A glycine, the one residue with no side chain, sits in a helix of this binding site, among charged, polar and hydrophobic neighbours. The site belongs to a MarR family transcriptional regulator from Bacillales, and the binder is an antibody Fv. The structures here are models, and every effect on binding is computed rather than measured.

The target sequence, possibly one domain of the protein: MDEVKTQDRENTMREIYSILEGGLQREMHKAEYKLVSEWVSGFNLEERATVLNMLKELTNKHIRID

The starting Fv: VH: EVQLVESGGGLVQPGGSLRLSCATSGYIIDFSFLHWVRQAPGKGLEWVASIYTFLGNTNYNQRFKGRFTISLDKSKRTAYLQMNSLRAEDTAVYYCASRDPSSLKYWGQGTLVTVSS VL: DIQMTQSPSSLSASVGDRVTITCRASQSLTDNGDNLLHWYQQKPGKAPKVLISYADDLQSGVPSRFSGSGSGTDFTLTISSLQPEDFATYYCQHGRLYTATFGQGTKVEIK

Here is the predicted structure of the unmutated complex.
Amino acid sequence: MDEVKTQDRENTMREIYSILEGGLQREMHKAEYKLVSEWVSGFNLEERATVLNMLKELTNKHIRID
Amino acid sequence: EVQLVESGGGLVQPGGSLRLSCATSGYIIDFSFLHWVRQAPGKGLEWVASIYTFLGNTNYNQRFKGRFTISLDKSKRTAYLQMNSLRAEDTAVYYCASRDPSSLKYWGQGTLVTVSS
Amino acid sequence: DIQMTQSPSSLSASVGDRVTITCRASQSLTDNGDNLLHWYQQKPGKAPKVLISYADDLQSGVPSRFSGSGSGTDFTLTISSLQPEDFATYYCQHGRLYTATFGQGTKVEIK
């Protein structure tokens, strides 16, 4: 159970990295990767889903307009 | 656990076509930058193409001049490399690979494509 | 376009030797203080494996005899005491989100 939660958190971290990089159209800096890791460590499951959905929507609107 | 598994390699004649598959697991098909990298026998690594799996944006090595196309089927959790107008110099092992966070951390085992008459 | 040249292309060494491999880029790979240069090891018949990211960040599970250094255009991979399992081909790589550029590779062989 704890292993599943740890893997789930790591997956969310990687998803957020990817969504942010897609929106930024640049590789994130090491400090930015570290900050995202710290954000995710503080979120519960619902908070992670909420942030992820917000970021998907923002990135999707930003990129698809071109 | 992230896994990448290539398939679809084989023997094909010059001028022929072949579609490679990269079966993915986890977040890869939804939220990653997925790459195809090839290696001719006894030679170095050469980048072929990439796709941002969330939105489908692609980028290609210009050396292949539109002969190769990268695509996705999210329902099958699979990426593809369509290779057309194949030449002998396209003989190589083809890998799919994914970034985490910046380096290519995840690699498949590779699939061999042989172009020979 | 960024070109990356490894040196040497091959070398022969004995177990216990110190091995140094260089990678030189046509443009700076330093971005906002981050060195966007990664080192890979590849054994015959296997996929490449990342050893070092960001020029000097040793990946988990990689022996401490491997180290990386450099910034800007010049980077070095060092193996302080070569072991039998280190005979392989080594690549440097730079890339952004959508791209990956590899050096030509350096083959390390038993003397």
């Amino acid at each position: 159970m704890d292993e599943v939660k740890t893997q789930d958190r790591e997956n969310t971290m990687r998803e957020i990295y990817s969504i942010l990089e897609g929106g930024l159209q640049r590789e994130m800096h090491k400090a930015e990767y570290k900050l995202v890791s710290e954000w995710v460590s503080g979120f519960n499951l619902e908070e992670r889903a909420t942030v992820l959905n917000m970021l998907k929507e923002l990135t999707n609107k930003h990129i698809r307009i071109d | 656990e992230v896994q990448l598994v290539e398939s679809g390699g084989g023997l094909v004649q010059p001028g022929g076509s072949l579609r490679l598959s990269c079966a993915t697991s986890g977040y890869i098909i939804d939220f990653s930058f997925l790459h195809w990298v090839r290696q001719a026998p006894g030679k170095g690594l050469e980048w072929v193409a990439s796709i941002y799996t969330f939105l489908g944006n692609t980028n290609y090595n210009q050396r292949f001049k539109g002969r190769f196309t990268i695509s996705l089927d999210k329902s099958k959790r699979t990426a593809y490399l369509q290779m057309n107008s194949l030449r002998a110099e396209d003989t190589a092992v083809y890998y799919c690979a994914s970034r985490d966070p910046s380096s290519l951390k995840y690699w498949g085992q590779g699939t061999l494509v042989t172009v020979s008459s | 376009d960024i070109q990356m040249t490894q040196s040497p292309s091959s070398l022969s060494a004995s177990v216990g030797d110190r091995v140094t491999i260089t990678c030189r880029a046509s443009q700076s790979l330093t971005d906002n203080g981050d060195n966007l240069l990664h080192w890979y090891q590849q054994k015959p018949g296997k996929a490449p494996k990342v050893l070092i990211s960001y020029a000097d960040d040793l990946q988990s599970g990689v022996p401490s005899r491997f180290s990386g250094s450099g910034s800007g255009t010049d980077f070095t991979l060092t193996i302080s005491s070569l072991q039998p399992e280190d005979f392989a081909t080594y690549y440097c790589q730079h890339g952004r989100l959508y791209t990956a550029t590899f050096g030509q590779g350096t083959k390390v062989e038993i003397k």

Antibody residues carry H: for the heavy chain or L: for the light chain, and are numbered sequentially along each. Residues without a prefix, such as that glycine, G22, are the target's. Each mutant is compared with the reference, the best design so far.

The first mutation, H:P101R, replaces a CDR-H3 proline lying against Y17 and Y33. It is expected to enhance affinity, and the mutant becomes the reference. The arginine keeps both tyrosine contacts, despite bringing its positive charge near R14. Elsewhere, H:R99 and H:S102 lose their bonds to E27, L:R96 meets that glutamate, and H:F54 reaches I19. A larger side chain may suit the tyrosines, but with so much shifting, the cause is uncertain.

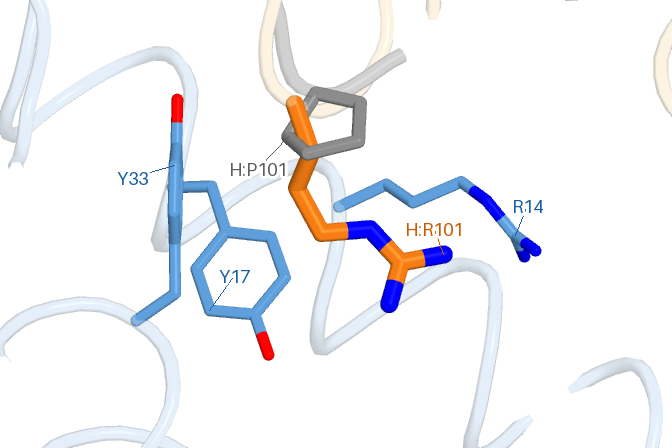
H:P101R beside R14, Y17 and Y33, with the old side chain gray, the new one orange and target residues blue. Only one of the repeated predictions is pictured each time, with dashes for its possible hydrogen bonds; the description keeps to bonds found in a majority of the models.

In CDR-H1, H:F31A removes a ring that touches E15, I19 and K56, at a position whose backbone hydrogen bonds to S18. Affinity is expected to be greatly enhanced, and this mutation is also carried forward. Alanine keeps the backbone bond and the I19 contact, while H:Y27 gains N11. The ring was probably a poor fit beside charged E15 and K56, and a methyl group may let the loop settle closer.

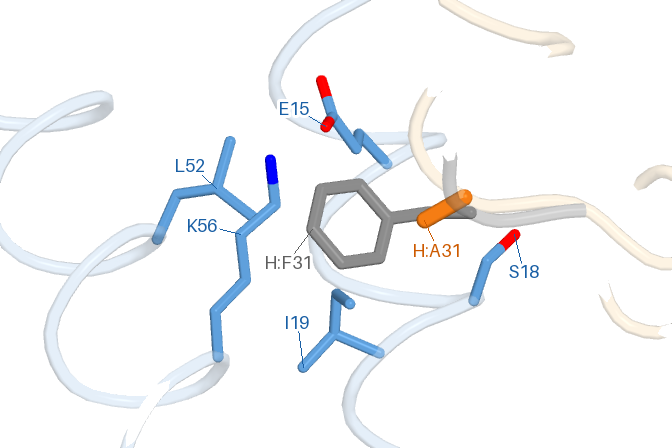
H:F31A with target residues E15, S18, I19, L52 and K56.

H:Y52I changes a CDR-H2 tyrosine that rests on S18 and G22 and hydrogen bonds to the S18 backbone. This is expected to reduce affinity, so the tyrosine stays. Isoleucine makes no lasting contact, and H:F54 shifts toward S18 and G22, leaving K56, T59 and N60. Glycine exposes a flat patch of helix, which a ring can probably cover better than a short, branched chain.

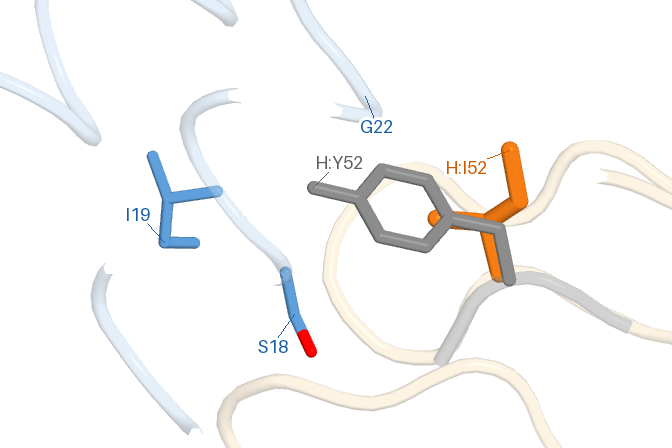
H:Y52I with S18, I19 and G22.

H:Y52N puts a polar amide in place of the same ring on S18 and G22. The mutant is expected to have reduced affinity and is set aside. Asparagine only grazes the two residues and loses the hydrogen bond, although H:L55 picks up G22 and T59. Being able to donate a hydrogen bond seems of little use without the length to deliver it.

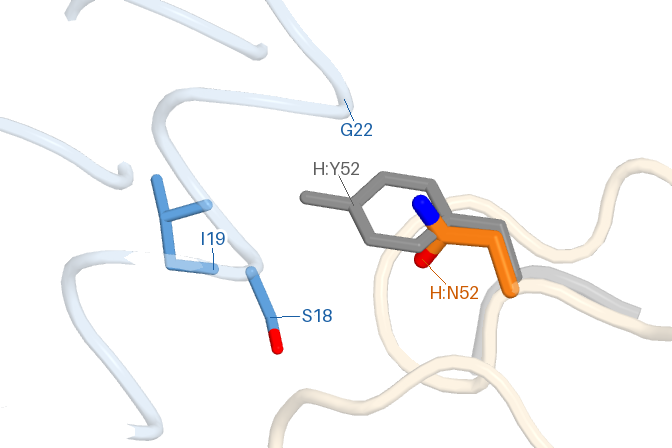
H:Y52N with S18, I19 and G22.

Further along CDR-H2, H:L55K replaces a leucine that leans on N60 and I63. Expected affinity is about the same, and the reference stands. Lysine hydrogen bonds to the backbone of T59, while H:F54 loses its contact with that residue. The gain and losses may cancel, or this position may contribute little.

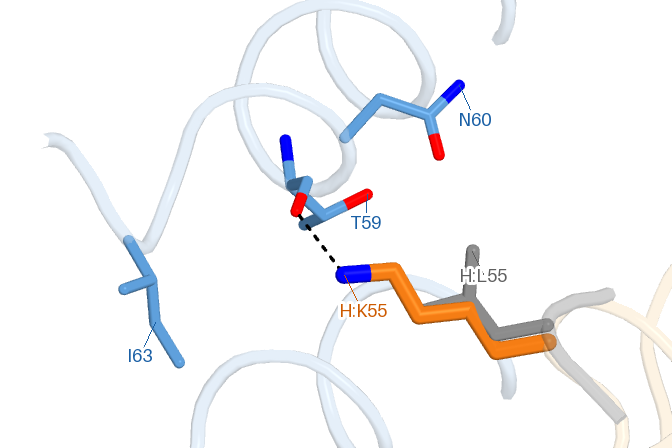
H:L55K with T59, N60 and I63.

L:D57E lengthens a CDR-L2 acid that forms a salt bridge with K30. No real change in affinity is expected, so the aspartate remains. Glutamate makes the same bridge, probably because a flexible lysine can meet a carboxylate at either distance.

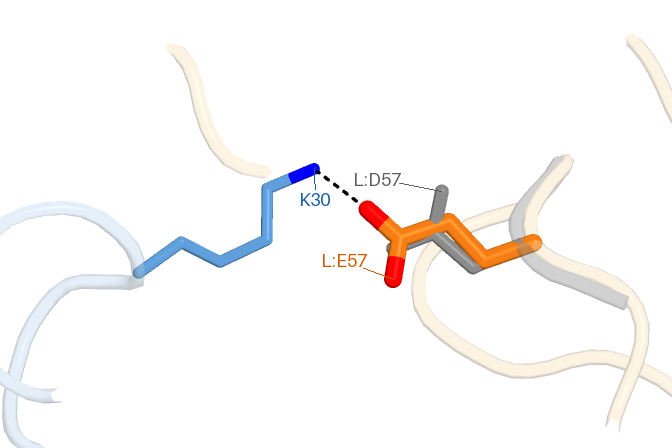
L:D57E with K30.

In CDR-L1, L:D34G removes a side chain that touches K30 and hydrogen bonds to its backbone. Affinity is expected to hold level, and the mutation is not kept. Glycine only brushes H29, and L:N32 loses its hold on that histidine. However, L:Y54 now bonds to the M28 backbone, L:L36 meets E27, and the H:S102 backbone bonds to Y33. This region appears able to trade one set of contacts for another.

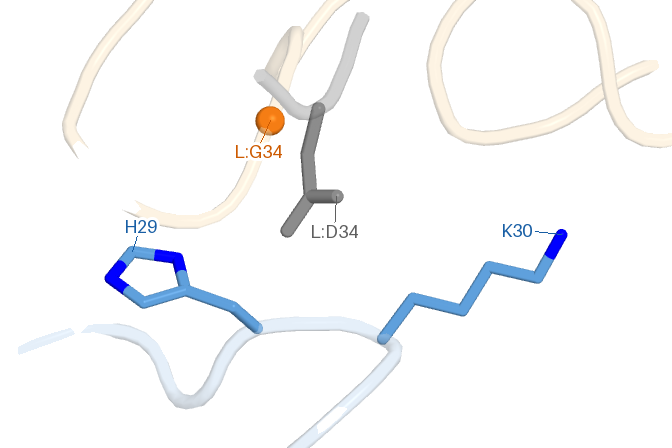
L:D34G with H29 and K30.

L:Y98H alters a CDR-L3 tyrosine in glancing contact with Q25. It is expected to leave affinity much as it is, and the reference is retained. Histidine has no stable partner on the target, but the tyrosine probably had little to lose.

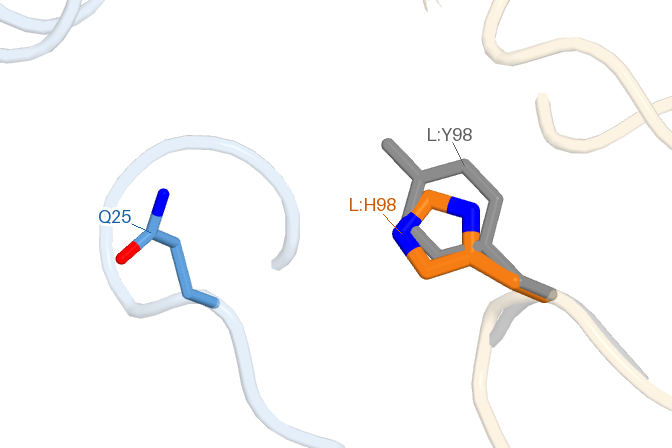
L:Y98H with Q25.

H:L55G strips away the leucine side chain that lies on N60 and I63. Here too the expected effect on affinity is negligible, and leucine stays. Glycine makes no persistent contact. Together with the lysine mutant, this suggests that the leucine's packing adds little: a contact can be visible without being important.

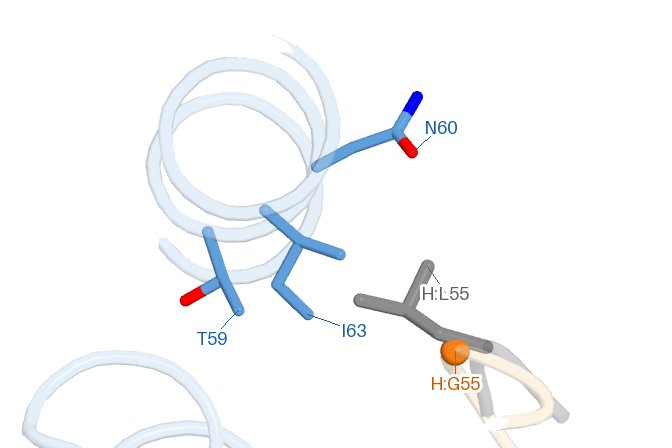
H:L55G with T59, N60 and I63.

H:N57Q extends a CDR-H2 amide that just reaches I63. With affinity expected to be essentially unchanged, the mutant is not adopted. Glutamine skims I63 just as lightly, presumably because a slightly longer amide still offers little to a hydrophobic side chain.

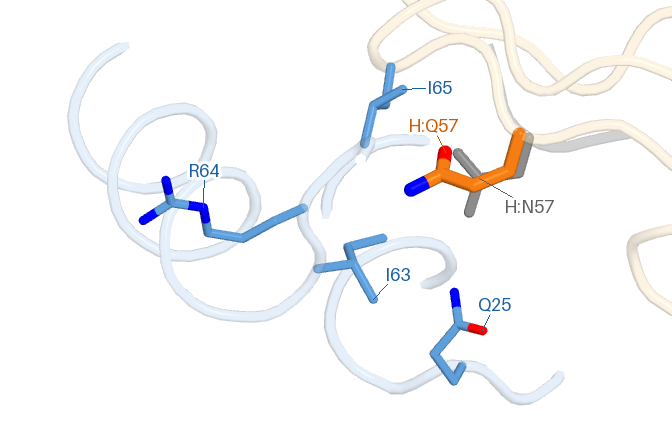
H:N57Q with Q25, I63, R64 and I65.

H:Y52S keeps a hydroxyl but removes the ring that covers S18 and G22 and carries the hydrogen bond to the S18 backbone. It is expected to reduce affinity sharply, and the reference stands. Serine has no sustained contact, and H:F54 loses N60, while H:L55 again meets G22. The smallest of the three replacements fares worst, which suggests that bulk and reach matter here. None separates the value of the ring from that of its hydrogen bond.

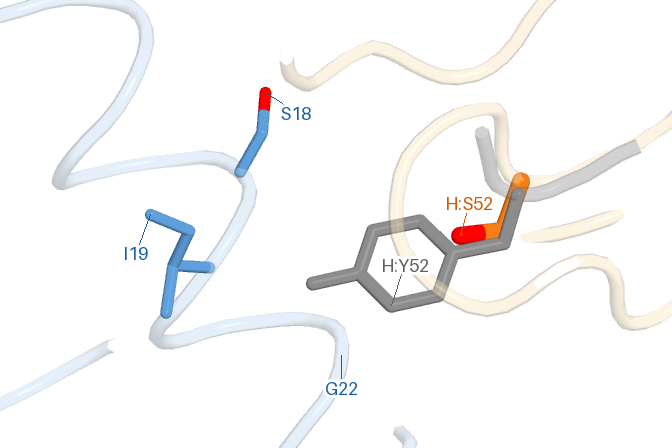
H:Y52S with S18, I19 and G22.

In CDR-H3, H:D100E lengthens the aspartate that lies against R14 and forms a salt bridge with it. Expected affinity hardly moves, so aspartate is kept. Glutamate preserves both interactions. H:R101 is no longer close to R14, but H:R99 loses its hydrogen bond to Y33. The long arginine side chain of R14 seems to accommodate either acid.

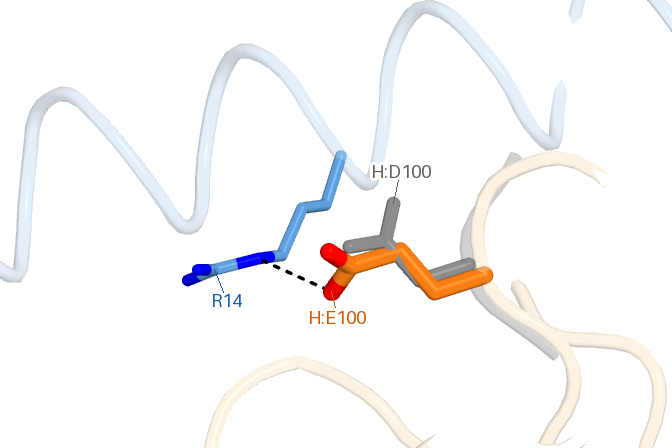
H:D100E with R14.

H:Y106K replaces a CDR-H3 tyrosine that hydrogen bonds to R14 in the reference. The mutation is expected to be neutral for affinity and is not carried forward. Lysine forms no steady contact. The lost bond is probably worth little while R14 still has H:D100 as a partner.

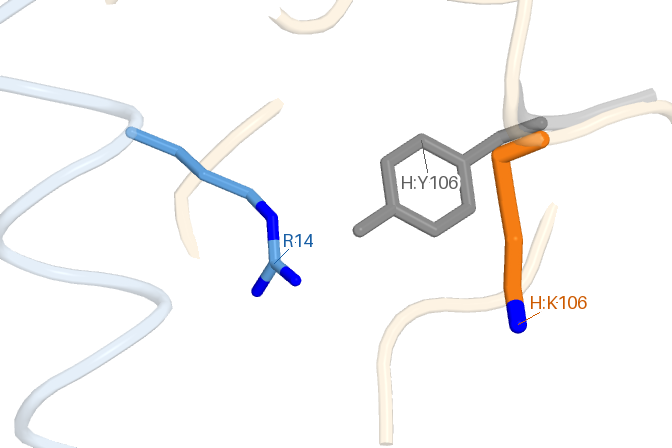
H:Y106K with R14.

H:R101H revisits the arginine that lies on Y17 and Y33, close to the like charge of R14. Affinity is expected to be comparable, and arginine stays. Histidine touches both tyrosines without that charge conflict, while H:D30 meets E15 and H:R99 loses its bond to Y33. A full positive charge thus looks unnecessary. Arginine and histidine each have a flat group that can lie against aromatic rings, which may be their advantage over proline.

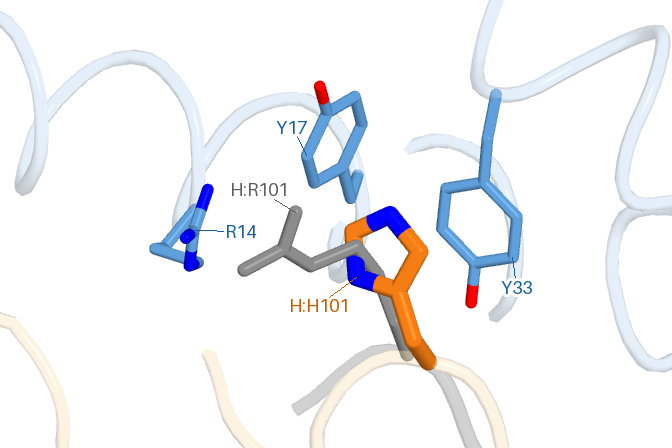
H:R101H with R14, Y17 and Y33.

L:L97R changes a CDR-L3 leucine that nestles against E21, Q25, R26 and E27, with its backbone hydrogen bonded to E27. No appreciable shift in affinity is expected, and the reference holds. Arginine keeps all of this and adds a salt bridge to E27 and a hydrogen bond to the Q25 backbone, though H:R99 again loses Y33. The new bonds may only repay the cost of drawing a charged group out of water.

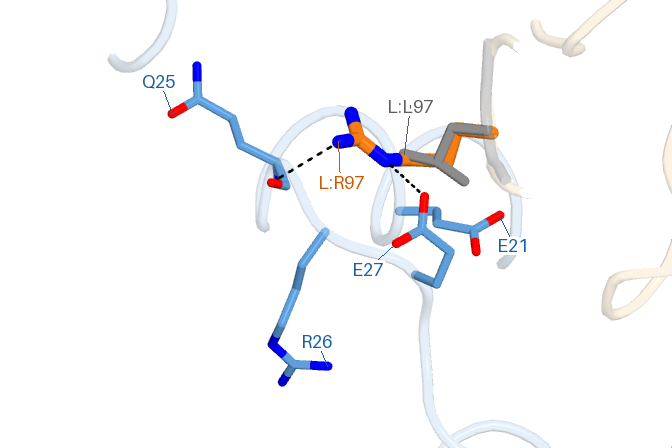
L:L97R with E21, Q25, R26 and E27.

L:N32Y replaces a CDR-L1 asparagine that touches H29 and hydrogen bonds to it. The mutant is expected to match the reference in affinity and is not taken up. Tyrosine rests on H29 without the hydrogen bond, so ring contact may substitute for it, or neither may count for much.

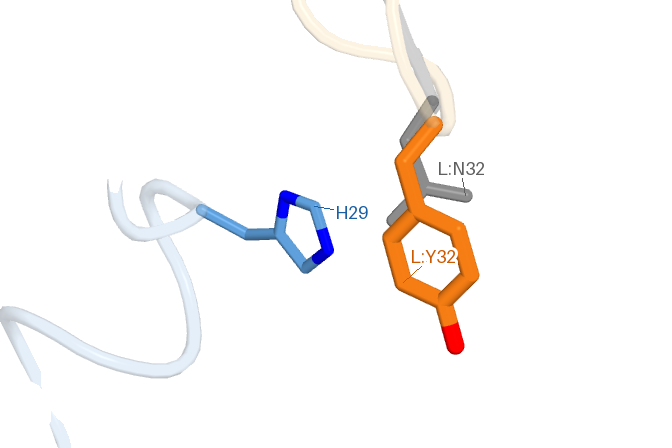
L:N32Y with H29.

The best design overall carries H:P101R and H:F31A. Its affinity is expected to be greatly enhanced over the start, and its interface is modelled with confidence.

Its sequence: VH: EVQLVESGGGLVQPGGSLRLSCATSGYIIDASFLHWVRQAPGKGLEWVASIYTFLGNTNYNQRFKGRFTISLDKSKRTAYLQMNSLRAEDTAVYYCASRDRSSLKYWGQGTLVTVSS VL: DIQMTQSPSSLSASVGDRVTITCRASQSLTDNGDNLLHWYQQKPGKAPKVLISYADDLQSGVPSRFSGSGSGTDFTLTISSLQPEDFATYYCQHGRLYTATFGQGTKVEIK

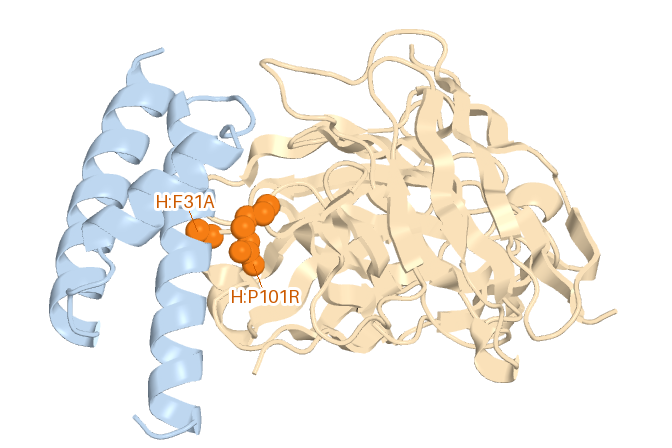
The final complex, with the target pale blue, the binder pale orange and the side chains that differ from the start as orange spheres.

The predictions favor a close fit between the heavy chain and the helix running from R14 to G22. They call for tyrosine at H:52, covering S18 and G22 and bonding to the S18 backbone. At H:31 they favor a small side chain such as alanine beside I19, and at H:101 arginine or histidine against Y17 and Y33.

Either acid serves at H:100 for R14 and at L:57 for K30, although removing those charges is untested. H:F54 on I19, K56, T59 and N60, and H:R99 on E21, also line the modelled interface but are never varied. Positions H:55, H:57, H:106, L:32, L:34, L:97 and L:98 tolerate the changes tried, and new polar bonds there bring no predicted gain. What the predictions advise against is a bulky phenylalanine at H:31, a return to proline at H:101, and above all a short side chain at H:52 that cannot reach the target's glycine.